The surface this nanobody covers is a pair of helices and the loop that joins them, with leucine and isoleucine side chains in the middle and charged residues around the rim. It belongs to an armadillo repeat-containing protein from birds (Neognathae), and the sequence may represent just one domain. Every structure and outcome here comes from computation, with nothing measured by experiment.

Target sequence: MEEIPPSPHSVDADALQKLIHLLKATDDPLIQEQALITLSNSAAFSVNQDIIRNLGGLSVIGGMLLDCAPAVKEKALNALNNLSMNIKNQEEIQVSLLEGKNRSN

Starting nanobody: QVQLQESGGGLVQAGGSLRLSCKASGIAVSLYLMTWYRQAPGKERELVALILGDSVIITVDSVKGRFTISRDNVQNTVYLEMNNLKPEDTAVYYCNARKDRYGPSYWGQGTQVTVSS

This is the structural model for those sequences.
Amino acid sequence: MEEIPPSPHSVDADALQKLIHLLKATDDPLIQEQALITLSNSAAFSVNQDIIRNLGGLSVIGGMLLDCAPAVKEKALNALNNLSMNIKNQEEIQVSLLEGKNRSN
Amino acid sequence: QVQLQESGGGLVQAGGSLRLSCKASGIAVSLYLMTWYRQAPGKERELVALILGDSVIITVDSVKGRFTISRDNVQNTVYLEMNNLKPEDTAVYYCNARKDRYGPSYWGQGTQVTVSS
């Protein structure tokens, strides 16, 4: 096990897990929006794209496209756009969007 | 029974500092999503800061660098330290606790912060 010094662009997996949990812990669109902004900024970096996928974040963020305030949906799309830079994420995101669309219709 | 009691508000000059406290009973603040909101007259409620567990702290951009949320689990209290206060920070500040999206949300009665120019 190696200790990696913190950098301004990395977020450890525990923080990402708690941010994903925060999206599920509240229905307050103000909190959801801020959590999604933080996740989207983290998702600009490839290491975090893998971590967010492995934590189940793609499904959670994809589900935010249903029955949420417009500002929340916009931030979820921004986060998914960054997450889609990772090829392993692309198919999983597409499945999550399809499931969300079917439930909303 | 769950109660949240805010304190520490008041009148302060621009550039000054205040520390708000939210003392909880009936819940452990370490197990809840603890959030500070504020609402100025005629405006919508806005998020200020939140703390969840040991590693998630979110502070909104308008107060980032000036406000700090913290928690004391022994005193069962959440704090909002407010520095370099501006007239636009004038509002009633509310503490909120919630364990999950399907359960109840608990609110304090609020504390007034007034920042004079």

Residues are numbered sequentially along each chain, without an antibody numbering scheme. In the starting model, the binder's Leu33, Leu47 and Leu50 cover the target's Leu22, Leu30 and Ile31. CDR2 reaches both helices, while CDR3 meets the loop from Lys24 to Asp27. Every mutation is in the binder, and each trial is built on and compared with the current lead, the best design so far.

The first trial, D100Y/R101G, is disfavored by the calculation. In CDR3, the binder's Arg101 lies along target Lys24, Ala25 and Thr26 and makes a backbone hydrogen bond with Ala25, which Asp100 only grazes. The variant cannot be placed reliably on the target. Glycine may remove packing and loosen the loop, but the new tyrosine could also be responsible.

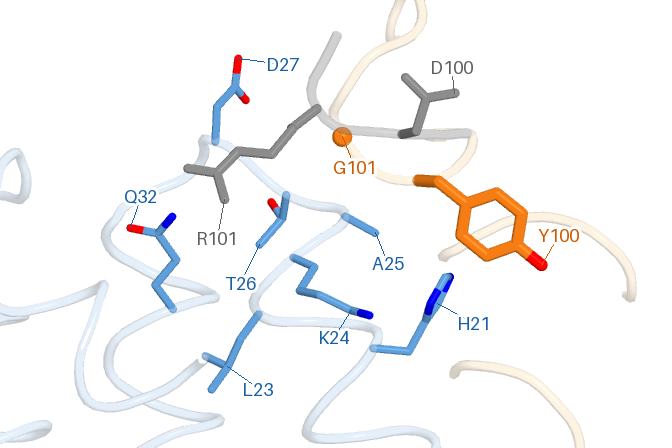
D100Y/R101G beside target Lys24, Ala25, Thr26 and Asp27, with old side chains in gray, new ones in orange and target residues in blue. Throughout, dashed lines are the polar contacts of just the one model drawn; the text goes by what most predictions agree on, which may be fewer bonds.

S55N/R101K is computed to be favorable and becomes the current lead. In CDR2, Asn55 keeps serine's hydrogen bond to target Asp14, adds one to Lys18, and rests against Ala15 and Lys18. Its amide can both donate and accept hydrogen bonds, which suits this mix of charges. Lys101 retains the backbone bond to Ala25 and lies against Thr26 and the acidic Asp27. The pair wins despite losing the binder's Arg45 salt bridge to target Asp28 and the Val56 contact with target Leu19.

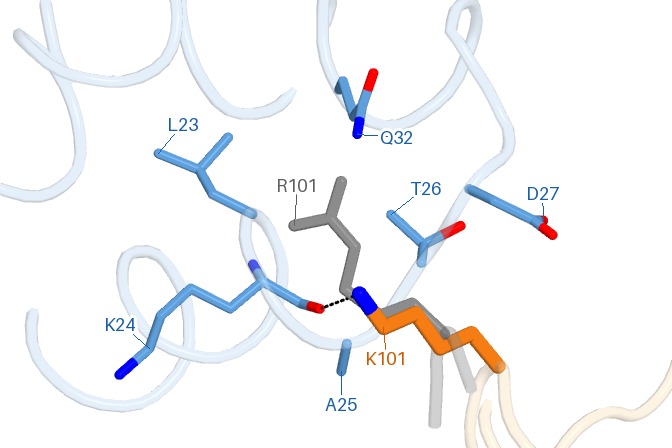
R101K next to the target's Lys24, Ala25, Thr26 and Asp27.

The calculation favors L33M, and it is carried forward. This CDR1 leucine touches target Leu22, whereas methionine reaches Ile31 as well, so a longer, flexible side chain seems to cover the hydrophobic center better. Elsewhere, the binder's Asn55 adds a hydrogen bond to target Asp12, and Val56 regains Leu19.

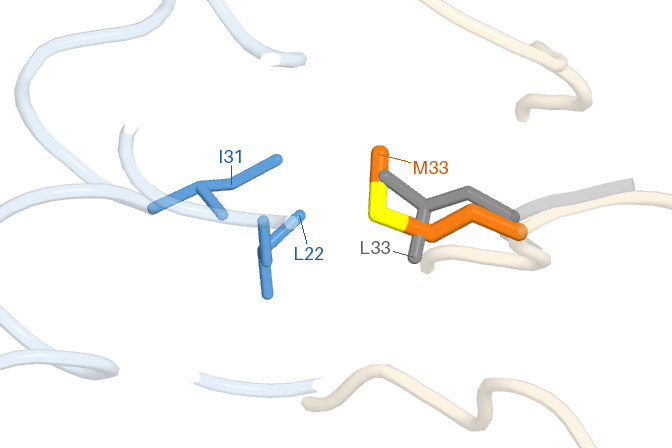
L33M with target Leu22 and Ile31.

V56A/T59R makes no appreciable computed difference, so the lead stays. The binder's Val56 sits against target Ala15, Lys18 and Leu19, but alanine only brushes Lys18. Position 59 stays at the fringe of target Gln34. Binder Met33 loses Leu22 and Asn55 loses its bonds to both aspartates, perhaps offset by new contacts from binder Tyr37 to target Asp28 and Leu30 and from binder Asp54 to Lys18.

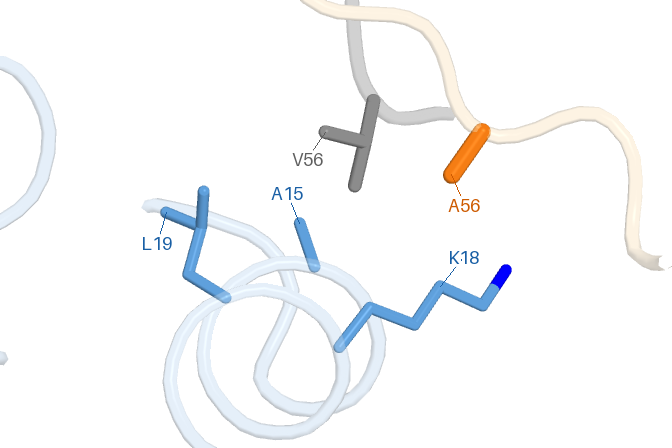
V56A facing target Ala15, Lys18 and Leu19.

N55S/K101R, which restores two starting residues while keeping Met33, is strongly disfavored. In the lead, Asn55 bonds to target Asp12, Asp14 and Lys18, and Lys101 bonds to the backbone of target Lys24 and Ala25. With both replaced, no dependable complex emerges, and this trial alone cannot say which matters more.

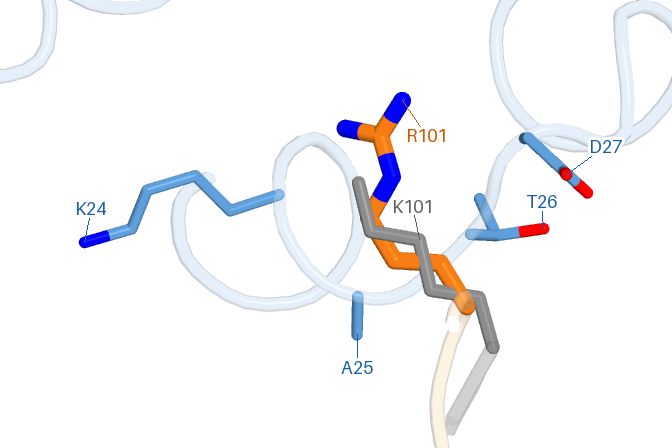
K101R along the target loop from Lys24 to Asp27.

L50Q/D54N is computed to be highly unfavorable. The binder's Leu50 rests on target Ile31, Asp54 is only marginally in touch with Lys18, and the variant's position is uncertain. A polar amide in the hydrophobic center is a plausible cause, although removing a negative charge near Lys18 may also cost something.

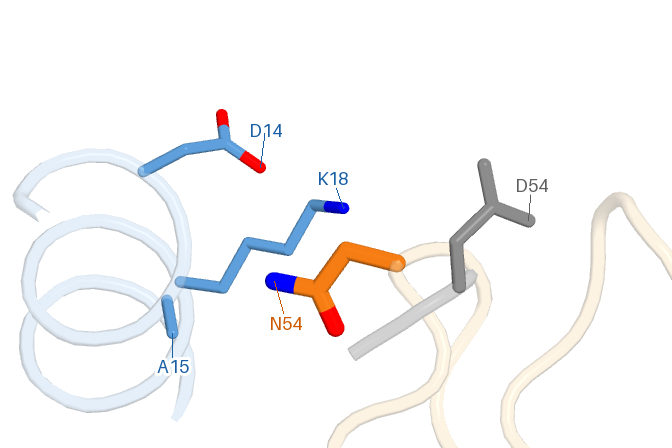
D54N near target Asp14, Ala15 and Lys18, with the variant laid onto the earlier design's pose.

On its own, N55S is disfavored. Serine still bonds to target Asp14 and Lys18 and touches Ala15, but the bond to Asp12 disappears. A new contact between binder Leu50 and target Leu22 does not make up for it. Asparagine's extra reach probably lets it serve more of this polar edge.

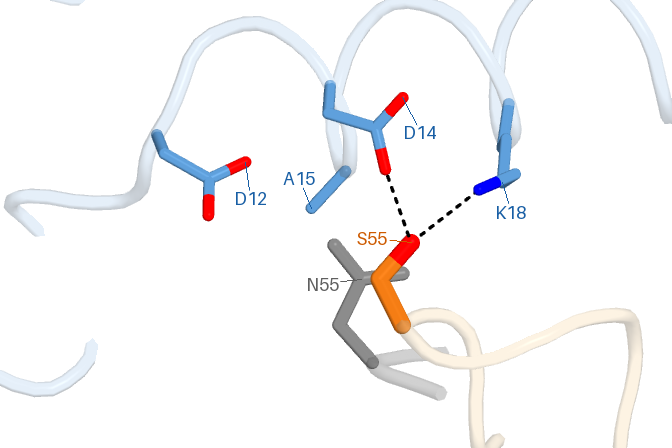
N55S among target Asp12, Asp14, Ala15 and Lys18.

K101R alone is very unfavorable in the calculation. Arginine keeps the backbone bond to target Ala25 and the contacts from Ala25 to Asp27, but loses lysine's hydrogen bond to the Lys24 backbone. Binder Val56 also leaves target Leu19, while Tyr37 picks up Leu30. These modest shifts do not fully explain so large a penalty, but positive charge alone is evidently not enough here.

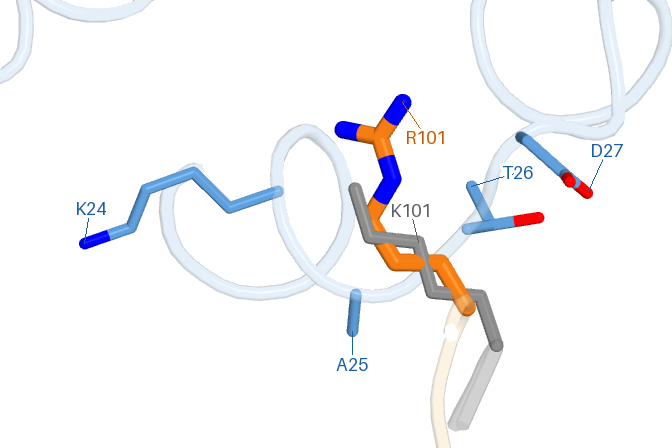
K101R beside target Lys24, Ala25, Thr26 and Asp27.

The calculation strongly disfavors I58Y. The binder's Ile58, in CDR2, fits against Gln34 and Ala35 on the second helix of the site, and with tyrosine the model finds no convincing arrangement. A rigid aromatic ring may be too large for that spot.

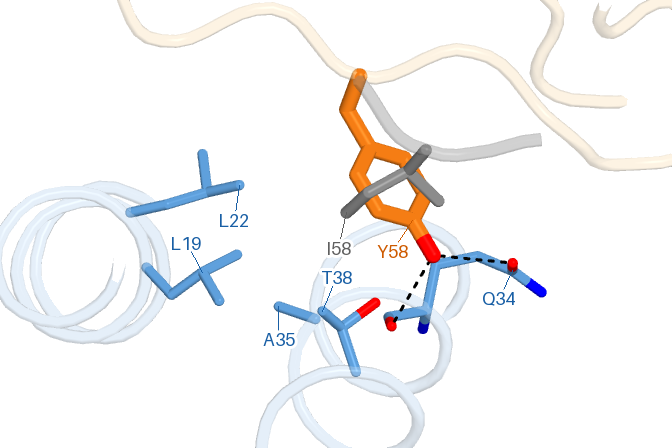
I58Y near target Gln34, Ala35 and Thr38, with Leu19 and Leu22 also drawn.

M33A is also computed to be highly unfavorable. Methionine spans target Leu22 and Ile31, whereas alanine makes no lasting contact. Binder Leu50 picks up Leu22, but Lys101 loses its bond to the target's Lys24 backbone. Because alanine removes most of the side chain, the result suggests that filling this hydrophobic space matters.

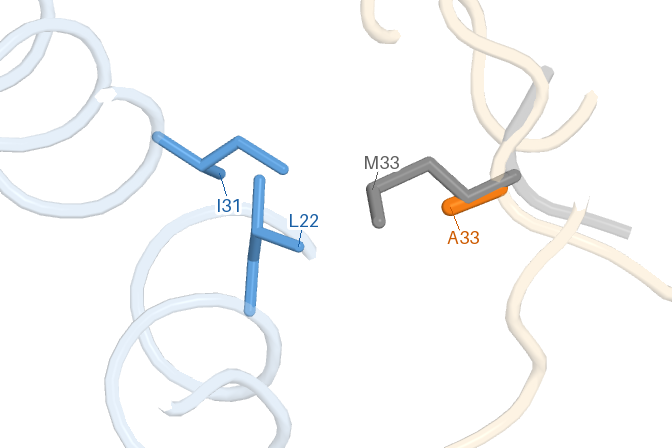
M33A opposite target Leu22 and Ile31.

D54T/I58T is heavily disfavored. It alters the binder's slight contact with target Lys18 and puts a smaller, polar residue where Ile58 meets Gln34 and Ala35. No reliable complex is predicted. Lost hydrophobic packing is a reasonable suspect, but the two mutations cannot be separated.

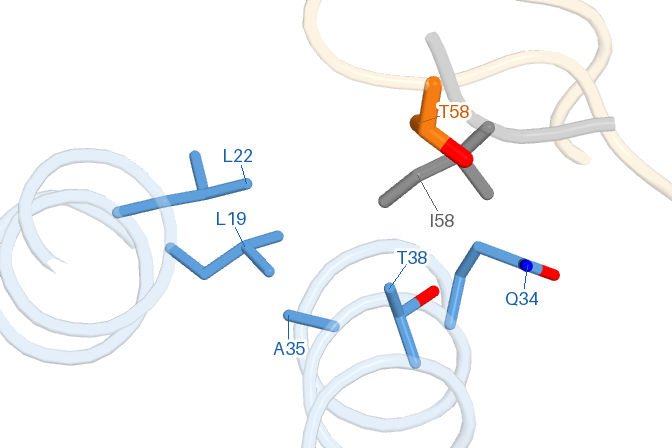
I58T with target Leu19, Leu22, Gln34, Ala35 and Thr38.

R98Q is computed to be about neutral and is not kept. The binder's Arg98, in CDR3, forms a salt bridge with target Asp27, while glutamine has no persistent partner. Binder Lys101 takes over the bridge, which may be why the loss is tolerated.

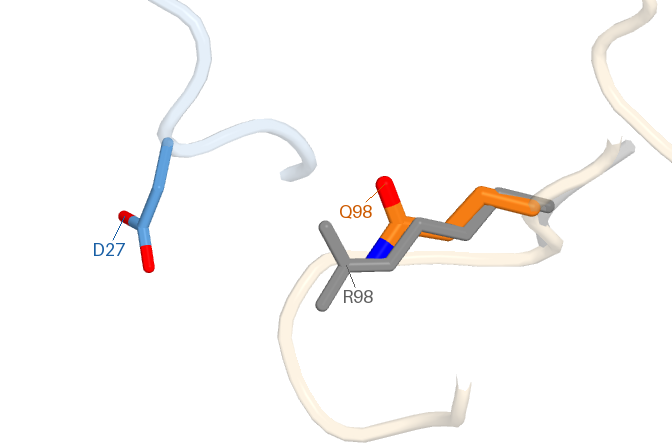
R98Q and the target's Asp27.

G53S/R98P proves very unfavorable in the calculation, and the binder's placement becomes unclear. Gly53 lies just within reach of target Lys18, and Arg98 pairs with Asp27. Since glutamine is tolerated at 98, the lost salt bridge is unlikely to be the whole reason. Proline may distort CDR3, or serine may disturb a CDR2 turn that needs glycine.

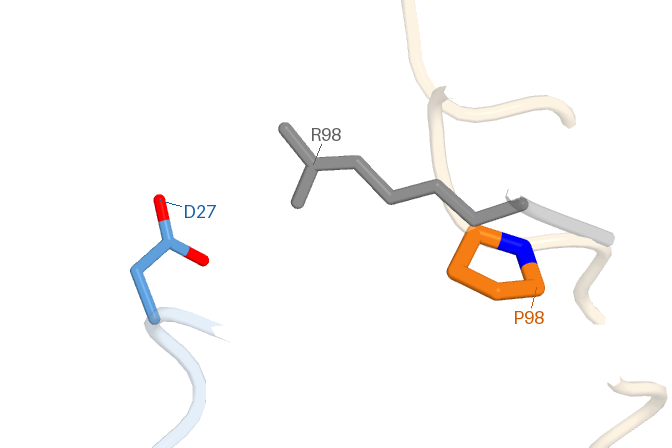
R98P near target Asp27, with the variant laid onto the earlier design's pose.

The calculation disfavors L52P/N55Q. The binder's Leu52 lightly touches target Lys18 and Leu22, and Asn55 bonds to Asp12, Asp14 and Lys18, but neither replacement holds a contact. Binder Val56 loses Ala15 and Leu19, and Ile58 loses Ala35, although Tyr37 and Leu50 gain contacts. CDR2 appears to lift away, whether because of proline's constrained backbone or glutamine's extra length.

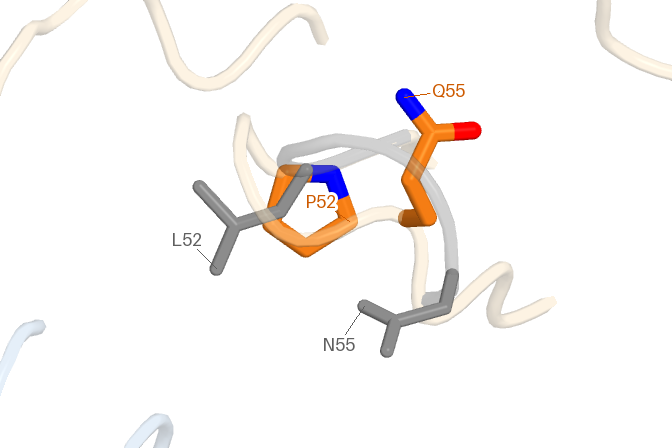
L52P/N55Q, with the old binder laid onto the new pose and no target residue close enough to draw.

L50R is computed to be highly unfavorable. It replaces the binder's leucine against target Ile31 with a long, charged side chain, and the model no longer settles on a binding mode. Burying a charge is probably costly here, which agrees with the poor result for the variant carrying glutamine at this position.

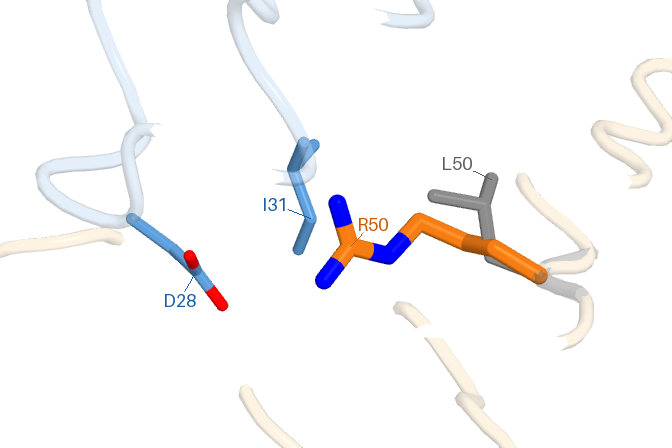
L50R near target Asp28 and Ile31, with the variant laid onto the earlier design's pose.

M33Y/I58L is strongly favored by the calculation and becomes the current lead. Tyr33 keeps the contacts with target Leu22 and Ile31 and adds a hydrogen bond to Thr26, as suits a hydrophobic ring with a polar tip. Leu58 holds Gln34 and Ala35 and extends to target Thr38. Binder Leu50, Leu52 and Asp100 now sit against target Leu22, Lys18 and Ala25, respectively, although Lys101 loses its bond to Lys24. Neither mutation is tested alone, so the gain belongs to the pair.

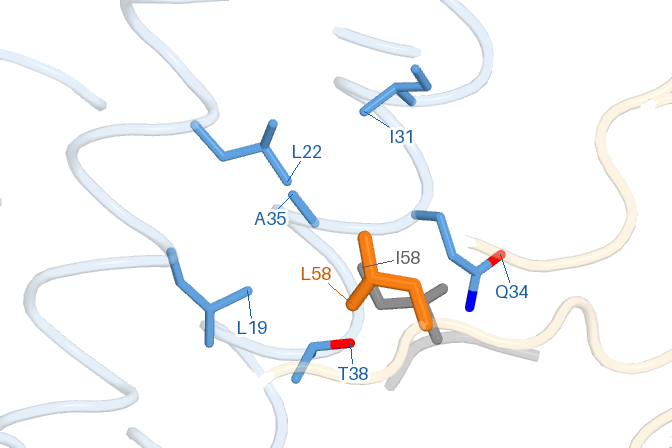
I58L against target Gln34, Ala35 and Thr38, with Leu19, Leu22 and Ile31 also drawn.

T35M/L58V is strongly disfavored, with no trustworthy placement on the target. The binder's Thr35, in CDR1, only skims target Ile31, while Leu58 reaches Gln34, Ala35 and Thr38. Methionine might crowd the center, valine might be too short for the helix, or both.

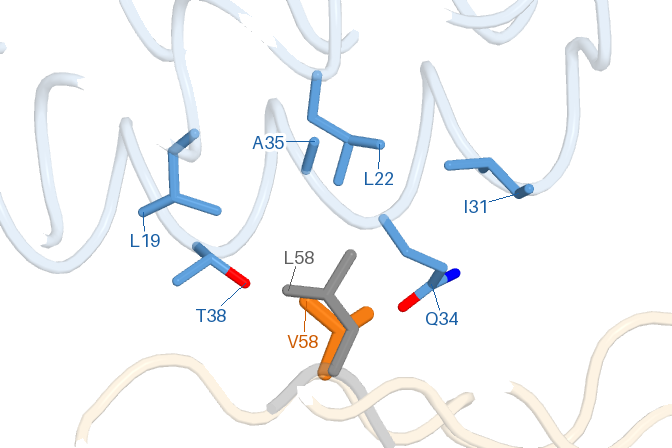
L58V with target Ile31, Gln34, Ala35 and Thr38.

The calculation finds L58K very unfavorable. Leucine's fit against target Gln34, Ala35 and Thr38 gives way to an ill-defined complex. Lysine has the length, but its charged tip and unbranched chain probably suit this uncharged patch poorly.

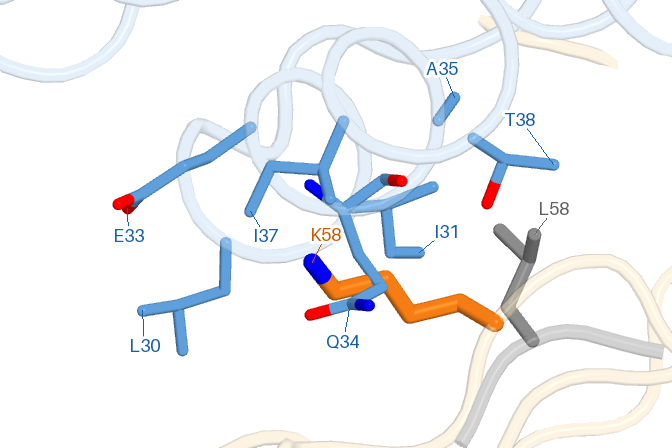
L58K near target Gln34, Ala35 and Thr38, with the variant laid onto the earlier design's pose.

N55Y/K101Y is computed to be highly unfavorable, and the variant cannot be positioned with any certainty. It replaces both the asparagine bonded to target Asp12, Asp14 and Lys18 and the lysine lying along Ala25, Thr26 and Asp27. Bulky rings may suit these polar edges poorly, though either mutation could dominate.

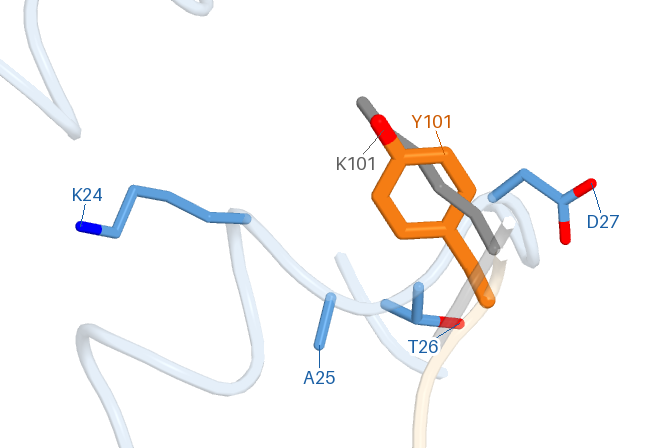
K101Y by target Lys24, Ala25, Thr26 and Asp27.

The best design overall carries L33Y/S55N/I58L/R101K. The calculation strongly favors it over the start, and its interface is predicted with confidence.

Final nanobody: QVQLQESGGGLVQAGGSLRLSCKASGIAVSLYYMTWYRQAPGKERELVALILGDNVILTVDSVKGRFTISRDNVQNTVYLEMNNLKPEDTAVYYCNARKDKYGPSYWGQGTQVTVSS

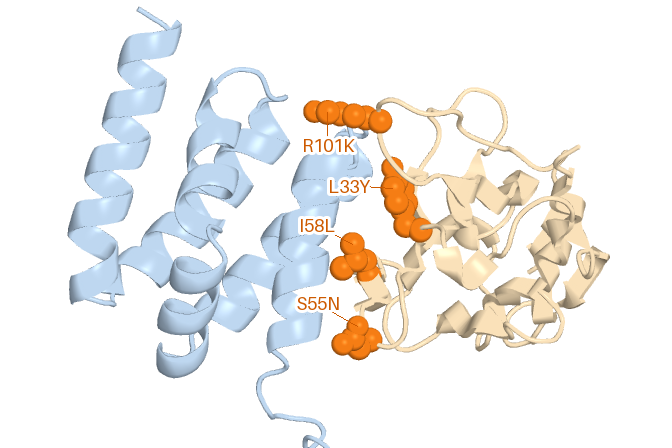
The whole final complex, with the target in pale blue, the binder in pale orange and side chains that differ from the start as orange spheres.

For this target, the predictions favor a well-filled hydrophobic center. The binder's Tyr33, Leu47 and Leu50 together cover target Leu22, Leu30 and Ile31. Position 33 does best with a large side chain, and the tyrosine also bonds to target Thr26. Position 58 prefers a branched aliphatic residue of leucine's size against target Gln34, Ala35 and Thr38.

At the rim, the predictions favor asparagine at binder position 55, facing target Asp12, Asp14 and Lys18, and lysine at 101, along the loop from Ala25 to Asp27. Binder Tyr37 bonds to target Asp28 but is never varied. Arg98 appears replaceable when Lys101 can meet Asp27, and the paired change at 56 and 59 is tolerated.

The clearest things to avoid are alanine at 33, arginine at 50 or 101, and tyrosine or lysine at 58, with serine at 55 a smaller predicted loss. Smaller residues at 58, glutamine at 50, tyrosines at the polar edges and prolines in the binding loops also look unfavorable, though each is seen only alongside another mutation.